# Shaping a minibinder against a TPM domain-containing protein

The target, a TPM domain-containing protein from Chitinophagaceae (possibly just one domain of it): MLNIFTRKPPQFFSVEQQNEIVAAIQQAEKTTSGEIRLYVESRCKYVDAIDRAKEIFEKLQMHQTAQRNGVLVYVAMKDRQTAIFADSGIYNHVEDSYWTNKVKRMIAHFNRNNYAEGIVQVILEIGDTLSHAFPYDAATDKNELPDDIAYGR

The starting minibinder, 69 residues long: MDEPEVSAGARWSPKGLRIFFLLRADGEEEKLTVPDDGDPELRRQFRAAAREEDPIEALRRALREYRRR

Modelled complex:
Amino acid sequence: MLNIFTRKPPQFFSVEQQNEIVAAIQQAEKTTSGEIRLYVESRCKYVDAIDRAKEIFEKLQMHQTAQRNGVLVYVAMKDRQTAIFADSGIYNHVEDSYWTNKVKRMIAHFNRNNYAEGIVQVILEIGDTLSHAFPYDAATDKNELPDDIAYGR
Amino acid sequence: MDEPEVSAGARWSPKGLRIFFLLRADGEEEKLTVPDDGDPELRRQFRAAAREEDPIEALRRALREYRRR
Repeated sequence: MLNIFTRKPPQFFSVEQQNEIVAAIQQAEKTTSGEIRLYVESRCKYVDAIDRAKEIFEKLQMHQTAQRNGVLVYVAMKDRQTAIFADSGIYNHVEDSYWTNKVKRMIAHFNRNNYAEGIVQVILEIGDTLSHAFPYDAATDKNELPDDIAYGR
Repeated sequence: MDEPEVSAGARWSPKGLRIFFLLRADGEEEKLTVPDDGDPELRRQFRAAAREEDPIEALRRALREYRRR
């Protein structure tokens, strides 16, 4: 049995929450050449969310930044899975524990049913880190990736 | 090319928190995932494997050795 829909937009966030998340992405990207995207869906198609996040990172073409400094935040709401995938340009700028600390912080908010706030805070923190590693370069002045929320099914 | 690329991150699920590394070299890739408390020796082996002449095979060897523990 195949249960595939061309489009069925689940309501993960209120309009206000969506606006807050988009504003956080825009604010984080103001100070860095790095790009941050959020992808949200109901269930993770893979056993391990990192494999799904890798696939989404590729589908969203997030490796196209000049400094390989894109970051994907991935959330599967009903499966209670989340992942952060950071491109290769970032690796030498943070310690290995950095990403686990961000995921832990996000999960603390999720456990209080504060999903949007947890996502917003982590996006702003990643943006601050990227601003130091990859300061905004006015010579390239365009956002290379969309800053809206990407949704799965 | 001359230097392998390393992508990294973390994920959480009901089965726990994991750190991951994705090593890409010469059109091949290999993933390493470890628990949050991480094995520092395994992480050192991953970094050493990335500097080898054949980094993907070196990582596969390191993963086999880790799994025997």

The binder's first strand pairs, backbone to backbone, with target T82, I84 and A86. Around this pairing, the target offers nonpolar surfaces at I50, F85, Y91, W99, V103 and I107, bordered by charged residues. All structures and binding changes here come from computer prediction, and none has been measured.

Each trial makes replacements in the template, meaning the best binder so far.

## Trial 1

Binder W12 rests against target R80 and I107 and pairs with T82, binder R43 touches target D96, and binder A50 has no lasting contact. Suppose someone swaps W to Y at position 12, R to L at position 43 and A to L at position 50. Would that be an upgrade?

Prediction: No, a large downgrade. No reliable binding arrangement emerges, so contacts cannot show which replacement is responsible. The starting design remains the template.

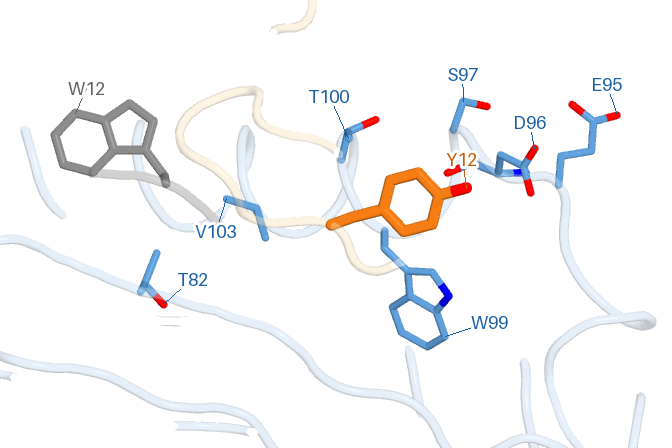
W to Y at position 12, laid onto the template's pose near target T82, W99 and V103, with the old side chain gray, the new one orange and target residues blue. Each close-up shows one of several predicted models, with close polar atoms joined by dashes; a bond that most other predictions lack is treated as absent in the text.

## Trial 2

Binder S13 touches target Q81, while binder R24 forms a salt bridge with target E58, close to the positive K54 and R68. Would I regret ordering S to H at position 13 with R to K at position 24?

Prediction: Probably; modelled binding gets much worse. Binder H13 still touches target Q81, but binder K24 has no stable partner and binder A8 loses target Y91. The shorter lysine may reach the target's glutamate less easily. The template stands.

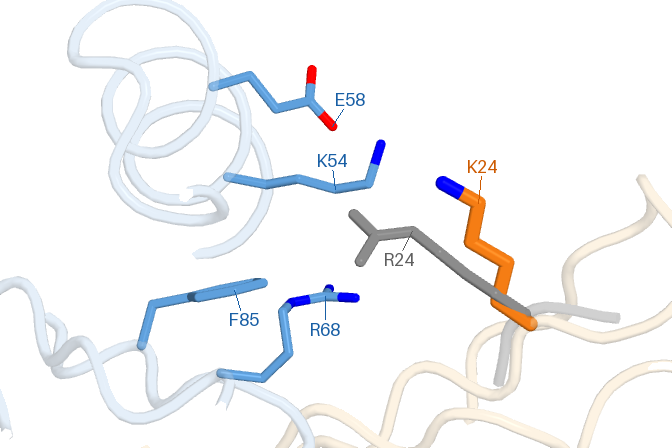
R to K at position 24, with target K54, E58 and R68.

## Trial 3

Binder E5 makes a salt bridge with target R68, and binder F21 lies against target Y91 and D96. What is your best estimate: do E to Y at position 5 and F to Y at position 21 strengthen, weaken or preserve binding?

Prediction: They weaken it greatly, by this estimate, and the binder cannot be placed with confidence. Losing the charge pair or burying a new hydroxyl could be the cost. Neither replacement is kept.

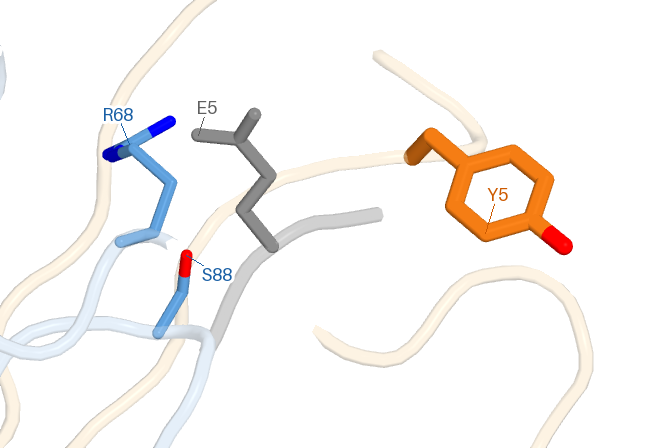
E to Y at position 5, overlaid on the template's pose beside target R68 and S88.

## Trial 4

Binder F20 covers target I50 and F85, and binder E5 pairs with target R68. Can you tell me if E to R at position 5 with F to Y at position 20 compromises binding?

Prediction: Yes, expected binding is badly compromised, with no dependable pose. Arginine may repel the target's arginine, and a hydroxyl may suit the nonpolar patch poorly. The template is unchanged.

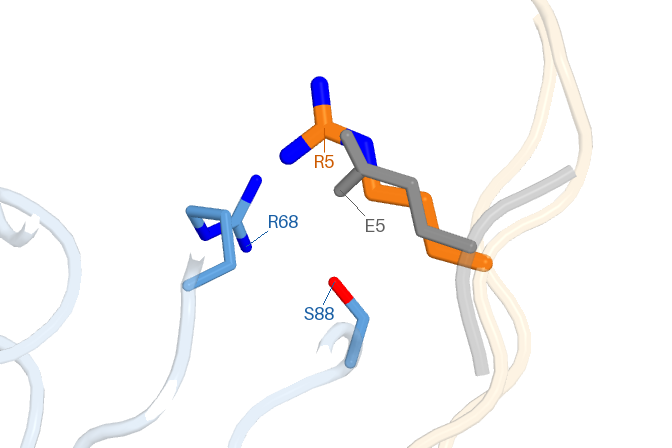
E to R at position 5, overlaid on the template's pose beside target R68 and S88.

## Trial 5

Binder A10 pairs with target I84 and tucks against W99, T100 and V103; binder E29 forms a salt bridge with target K54. Do A to Y at position 10 and E to A at position 29 strengthen or weaken the complex?

Prediction: They weaken it sharply, leaving its geometry uncertain. Tyrosine is probably too large for the alanine's niche, though the lost charge may also matter. Both are dropped.

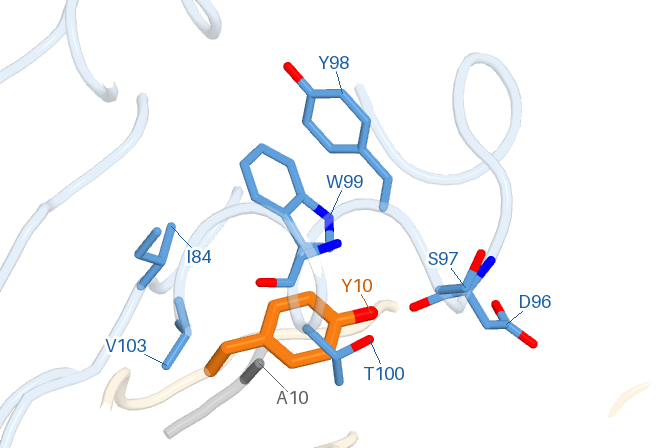
A to Y at position 10, set on the template's pose among target I84, W99, T100 and V103.

## Trial 6

Binder A10, W12 and S13 meet target W99, I107 and Q81, respectively. Suppose someone swaps A to T at position 10, W to K at position 12 and S to D at position 13. Is that an upgrade?

Prediction: No, a steep downgrade, without a convincing complex. A branched residue in a tight spot and a charge replacing an aromatic ring could each disturb the strand pairing. The template stays.

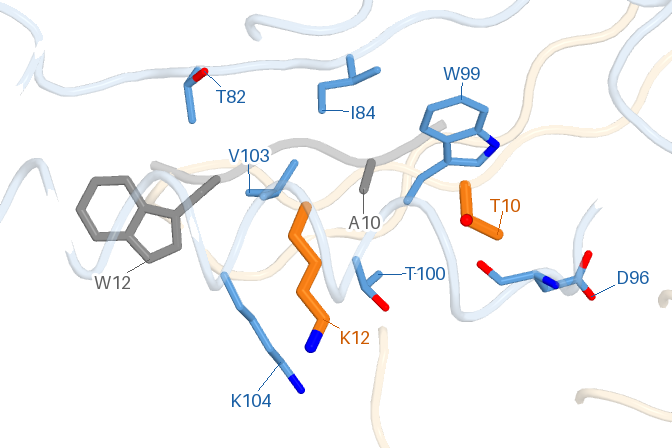
A to T at position 10 and W to K at position 12, set on the template's pose near target T82, I84 and W99.

## Trial 7

Binder V6 touches target Y91, binder K31 forms a salt bridge with target D51, and binder A62, in the second helix, has no regular target partner. Would I regret ordering V to F at position 6, K to A at position 31 and A to L at position 62?

Prediction: Probably; computed binding gets far worse. Binder F6 still meets target Y91, while binder A31 and L62 make no lasting contact. The missing salt bridge is a plausible cause, though it is not tested alone. Nothing carries forward.

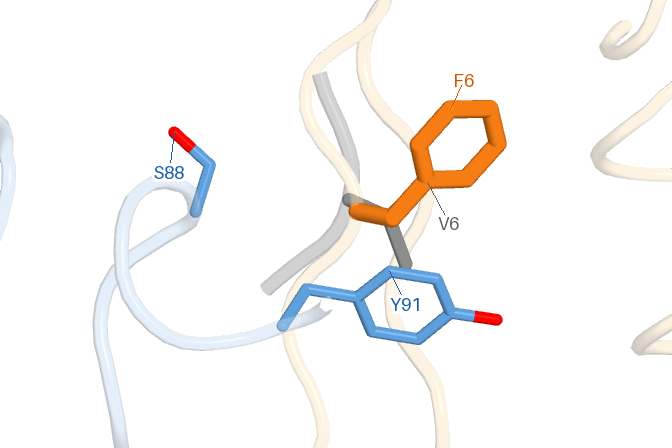
V to F at position 6, with target S88 and Y91.

## Trial 8

Binder V6 leans on target Y91, and binder loop residue P14 on target R80. By your best estimate, do V to W at position 6 and P to Q at position 14 strengthen, weaken or preserve binding?

Prediction: They weaken it, so the template stands. Binder W6 keeps target Y91 and adds a backbone hydrogen bond to S88, and binder D36 gains target T100, but binder Q14 has no steady partner. Losing proline's contact and rigidity may outweigh the gains.

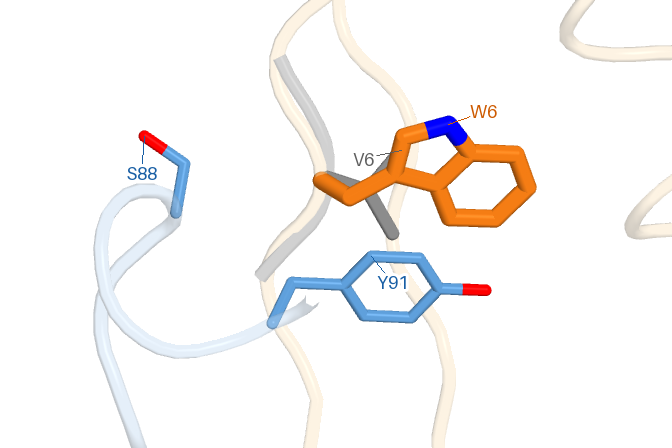
V to W at position 6, with target S88 and Y91.

## Trial 9

Binder V6 contacts target Y91, while binder E29 and R47 form salt bridges with target K54 and D96, respectively. Can you tell me if V to Y at position 6, E to W at position 29 and R to Y at position 47 compromise binding?

Prediction: Yes, severely, and no trustworthy pose results. Trading charge pairs for bulky rings may suit these polar edges poorly. The replacements are discarded.

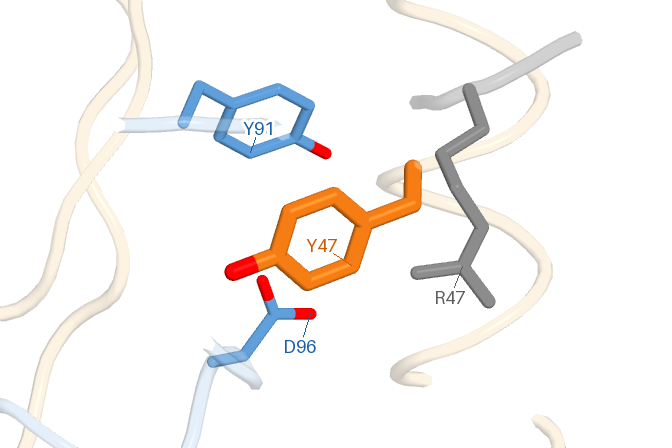
R to Y at position 47, overlaid on the template's pose by target Y91 and D96.

## Trial 10

Binder G9 grazes target I84 and W99, binder A10 nestles against target W99, T100 and V103, and binder F21 meets target Y91 and D96. Do G to A at position 9, A to E at position 10 and F to W at position 21 strengthen or weaken the complex?

Prediction: They weaken it greatly, and its arrangement is unresolved. Every replacement adds bulk, so crowding seems likely, perhaps compounded by a buried charge. The template holds.

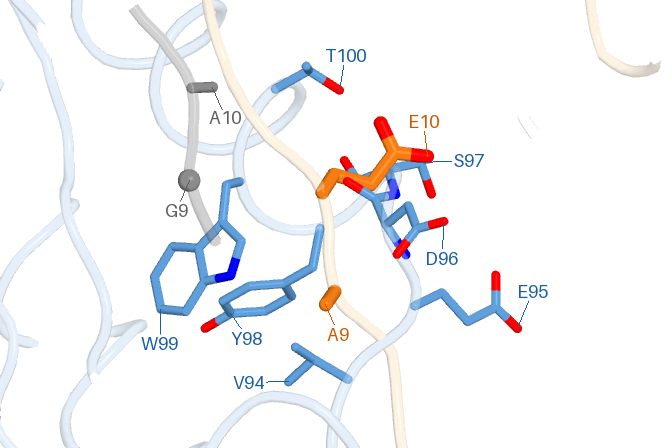
G to A at position 9 and A to E at position 10, set on the template's pose near target D96, W99 and T100.

## Trial 11

Binder R11 forms a salt bridge with target D48 and lies against I50 and A83; binder R43, in the first helix, touches target D96. Suppose someone swaps R to S at position 11 and R to L at position 43. Would that be an upgrade?

Prediction: Yes, an upgrade, and this variant becomes the template. Binder S11 hydrogen-bonds to target D48 and retains I50 and A83. Binder L43 makes no stable contact, and binder A8 loses target Y91. A compact polar residue may fit beside the paired strands more easily than arginine, although neither replacement can be credited alone.

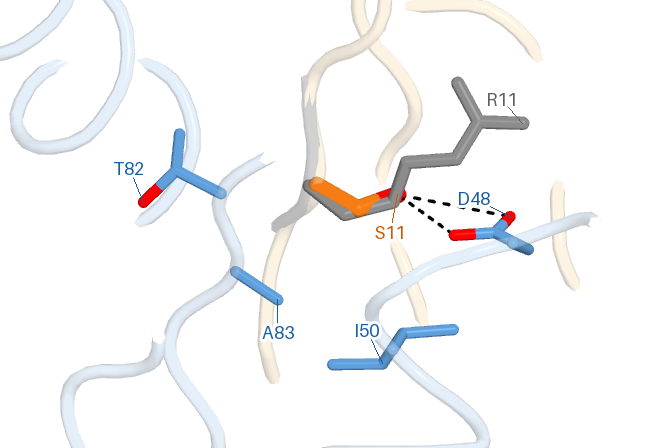
R to S at position 11, with target D48, I50 and A83.

## Trial 12

Binder W12 contacts target R80, T82 and I107, and binder F21 contacts target Y91 and D96. Would I regret ordering W to Y at position 12 with F to V at position 21?

Prediction: Probably; modelled binding gets much worse. The binder sits differently, with its Y12 on target I50 and F85 and its V21 on target I107. Removing the ring at position 21 may cost the original orientation an anchor. The trial 11 template stays.

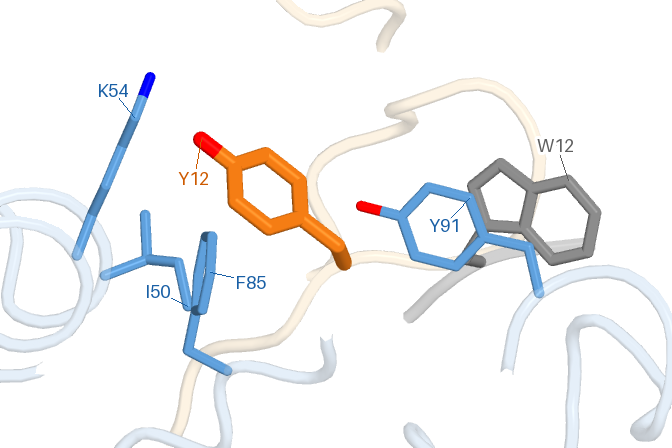
W to Y at position 12 near target I50 and F85, with the template laid onto the variant's pose.

## Trial 13

Binder G9 brushes target I50, I84 and W99, and binder E29 pairs with target K54. What is your best estimate: do G to T at position 9 and E to Q at position 29 strengthen, weaken or preserve binding?

Prediction: They weaken it substantially, with no clear docking position. Threonine may crowd a space that glycine fits, and neutral glutamine cannot form a salt bridge. Neither is adopted.

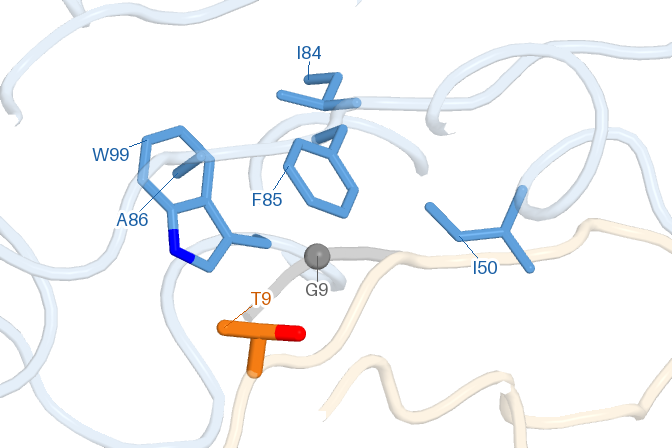
G to T at position 9, overlaid on the template's pose among target I50, I84 and W99.

## Trial 14

On the second strand, binder L17 presses against target T100, V103 and K104, while binder R18 only skims target D48 and T100. Can you tell me if L to E at position 17 with R to D at position 18 compromises binding?

Prediction: Yes, heavily, and the binder finds no reliable placement. Glutamate probably spoils leucine's nonpolar packing, and aspartate may repel target D48. The template is retained.

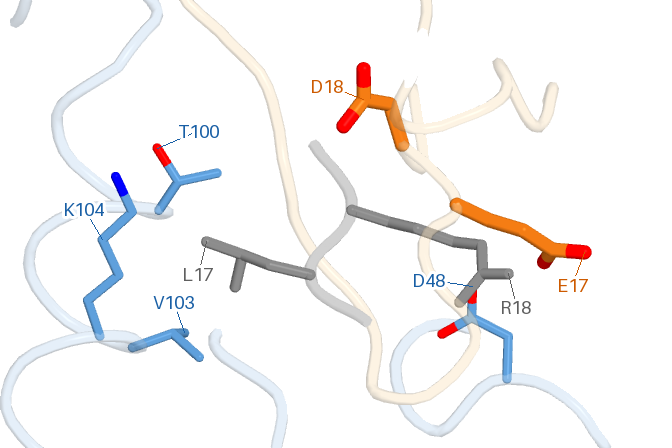
L to E at position 17 and R to D at position 18, set on the template's pose near target D48, T100, V103 and K104.

## Trial 15

Binder V6 rests on target Y91, and binder P14 now only brushes target D79 and R80. Do V to T at position 6 and P to Y at position 14 strengthen or weaken the complex?

Prediction: They weaken it, and the pose changes. Binder T6 meets target R80, while binder Y14 lies against target Y91 and D96 and hydrogen-bonds to the V94 backbone. The new ring may compete for the site valine held, turning the binder around. Both are left behind.

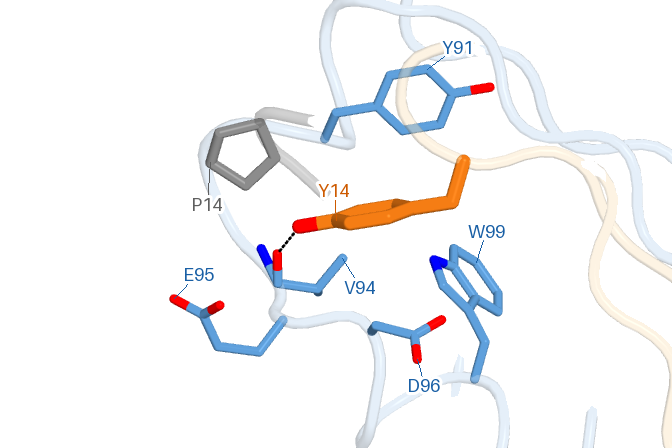
P to Y at position 14 near target Y91, V94 and D96, with the template laid onto the variant's pose.

## Trial 16

Binder A8 pairs with target A86, binder W12 contacts target R80, T82 and I107, and binder P14 grazes target D79 and R80. Suppose someone swaps A to S at position 8, W to Y at position 12 and P to I at position 14. Is that an upgrade?

Prediction: No, a large downgrade, in a different pose. Binder S8 moves to target R80, I107 and N111, binder Y12 to target D96, W99, T100 and V103, and binder I14 to target Y91. Replacing the loop's proline may favor this rearrangement. The template is unchanged.

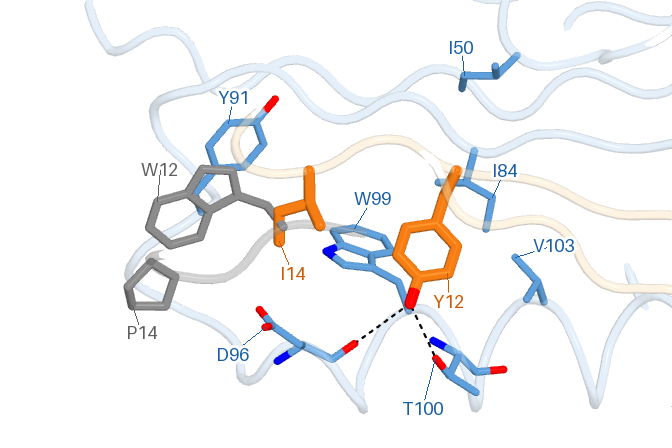
W to Y at position 12 and P to I at position 14 near target Y91, W99 and T100, with the template laid onto the variant's pose.

## Trial 17

Binder A8 and W12 pair with target A86 and T82, the tryptophan also touching R80 and I107; binder loop residue E52 has no lasting contact. Would I regret ordering A to S at position 8, W to Y at position 12 and E to A at position 52?

Prediction: No, computed binding improves, and all three enter the template. Both backbone pairings persist, binder S8 adds a hydrogen bond to target W99, and binder Y12 keeps target I107 but loses R80. Binder S11 gains target A49, binder P14 gains target Q81, and binder S13 shifts its packing from target Q81 to D48. The new hydrogen bond and resettled loop may explain the gain, though no replacement is isolated. The contrast with trial 16 suggests that the proline matters, but position 52 also differs.

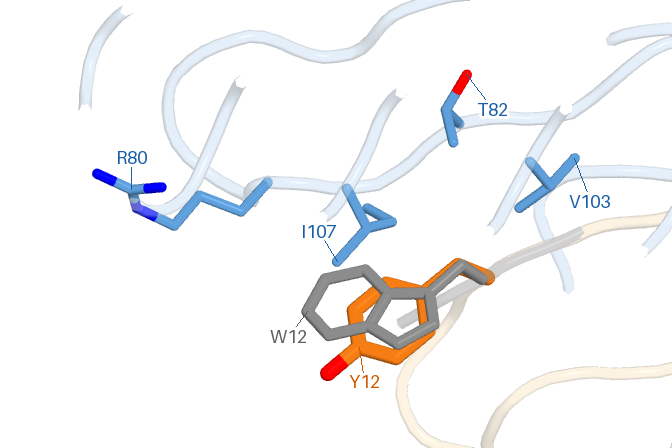
W to Y at position 12, with target R80, T82, V103 and I107.

## What does this target want from a binder?

The best design combines the replacements of trials 11 and 17 and is predicted to bind far better than the start, with a confidently modelled interface.

Its sequence: MDEPEVSSGASYSPKGLRIFFLLRADGEEEKLTVPDDGDPELLRQFRAAARAEDPIEALRRALREYRRR

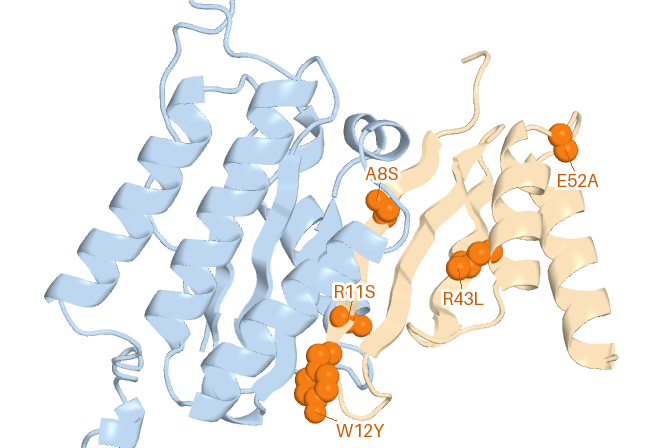
The whole final complex, with the target pale blue, the binder pale orange and side chains that differ from the start as orange spheres.

The predictions favor a binder strand whose positions 8, 10 and 12 pair with target A86, I84 and T82. Its middle stays small: glycine at 9, alanine at 10, and serines at 8 and 11 that hydrogen-bond to target W99 and D48. An aromatic ring at 12 covers target I107, and proline at 14 appears to support the following loop.

Around that strand, the favored design places binder V6 and F21 against target Y91, binder F20 against target I50 and F85, and binder L17 and I19 against the target helix at T100. At the edges, binder E5, K31, D36 and R47 complement target R68, D51, K104 and D96, respectively.

Since every trial combines replacements, lessons about single positions remain inferences. Within that limit, the predictions favor keeping these charge pairs and avoiding extra bulk at 9 and 10, charge at 12 or 17, changes to the valine at 6 or the phenylalanines at 20 and 21, and loss of the proline at 14.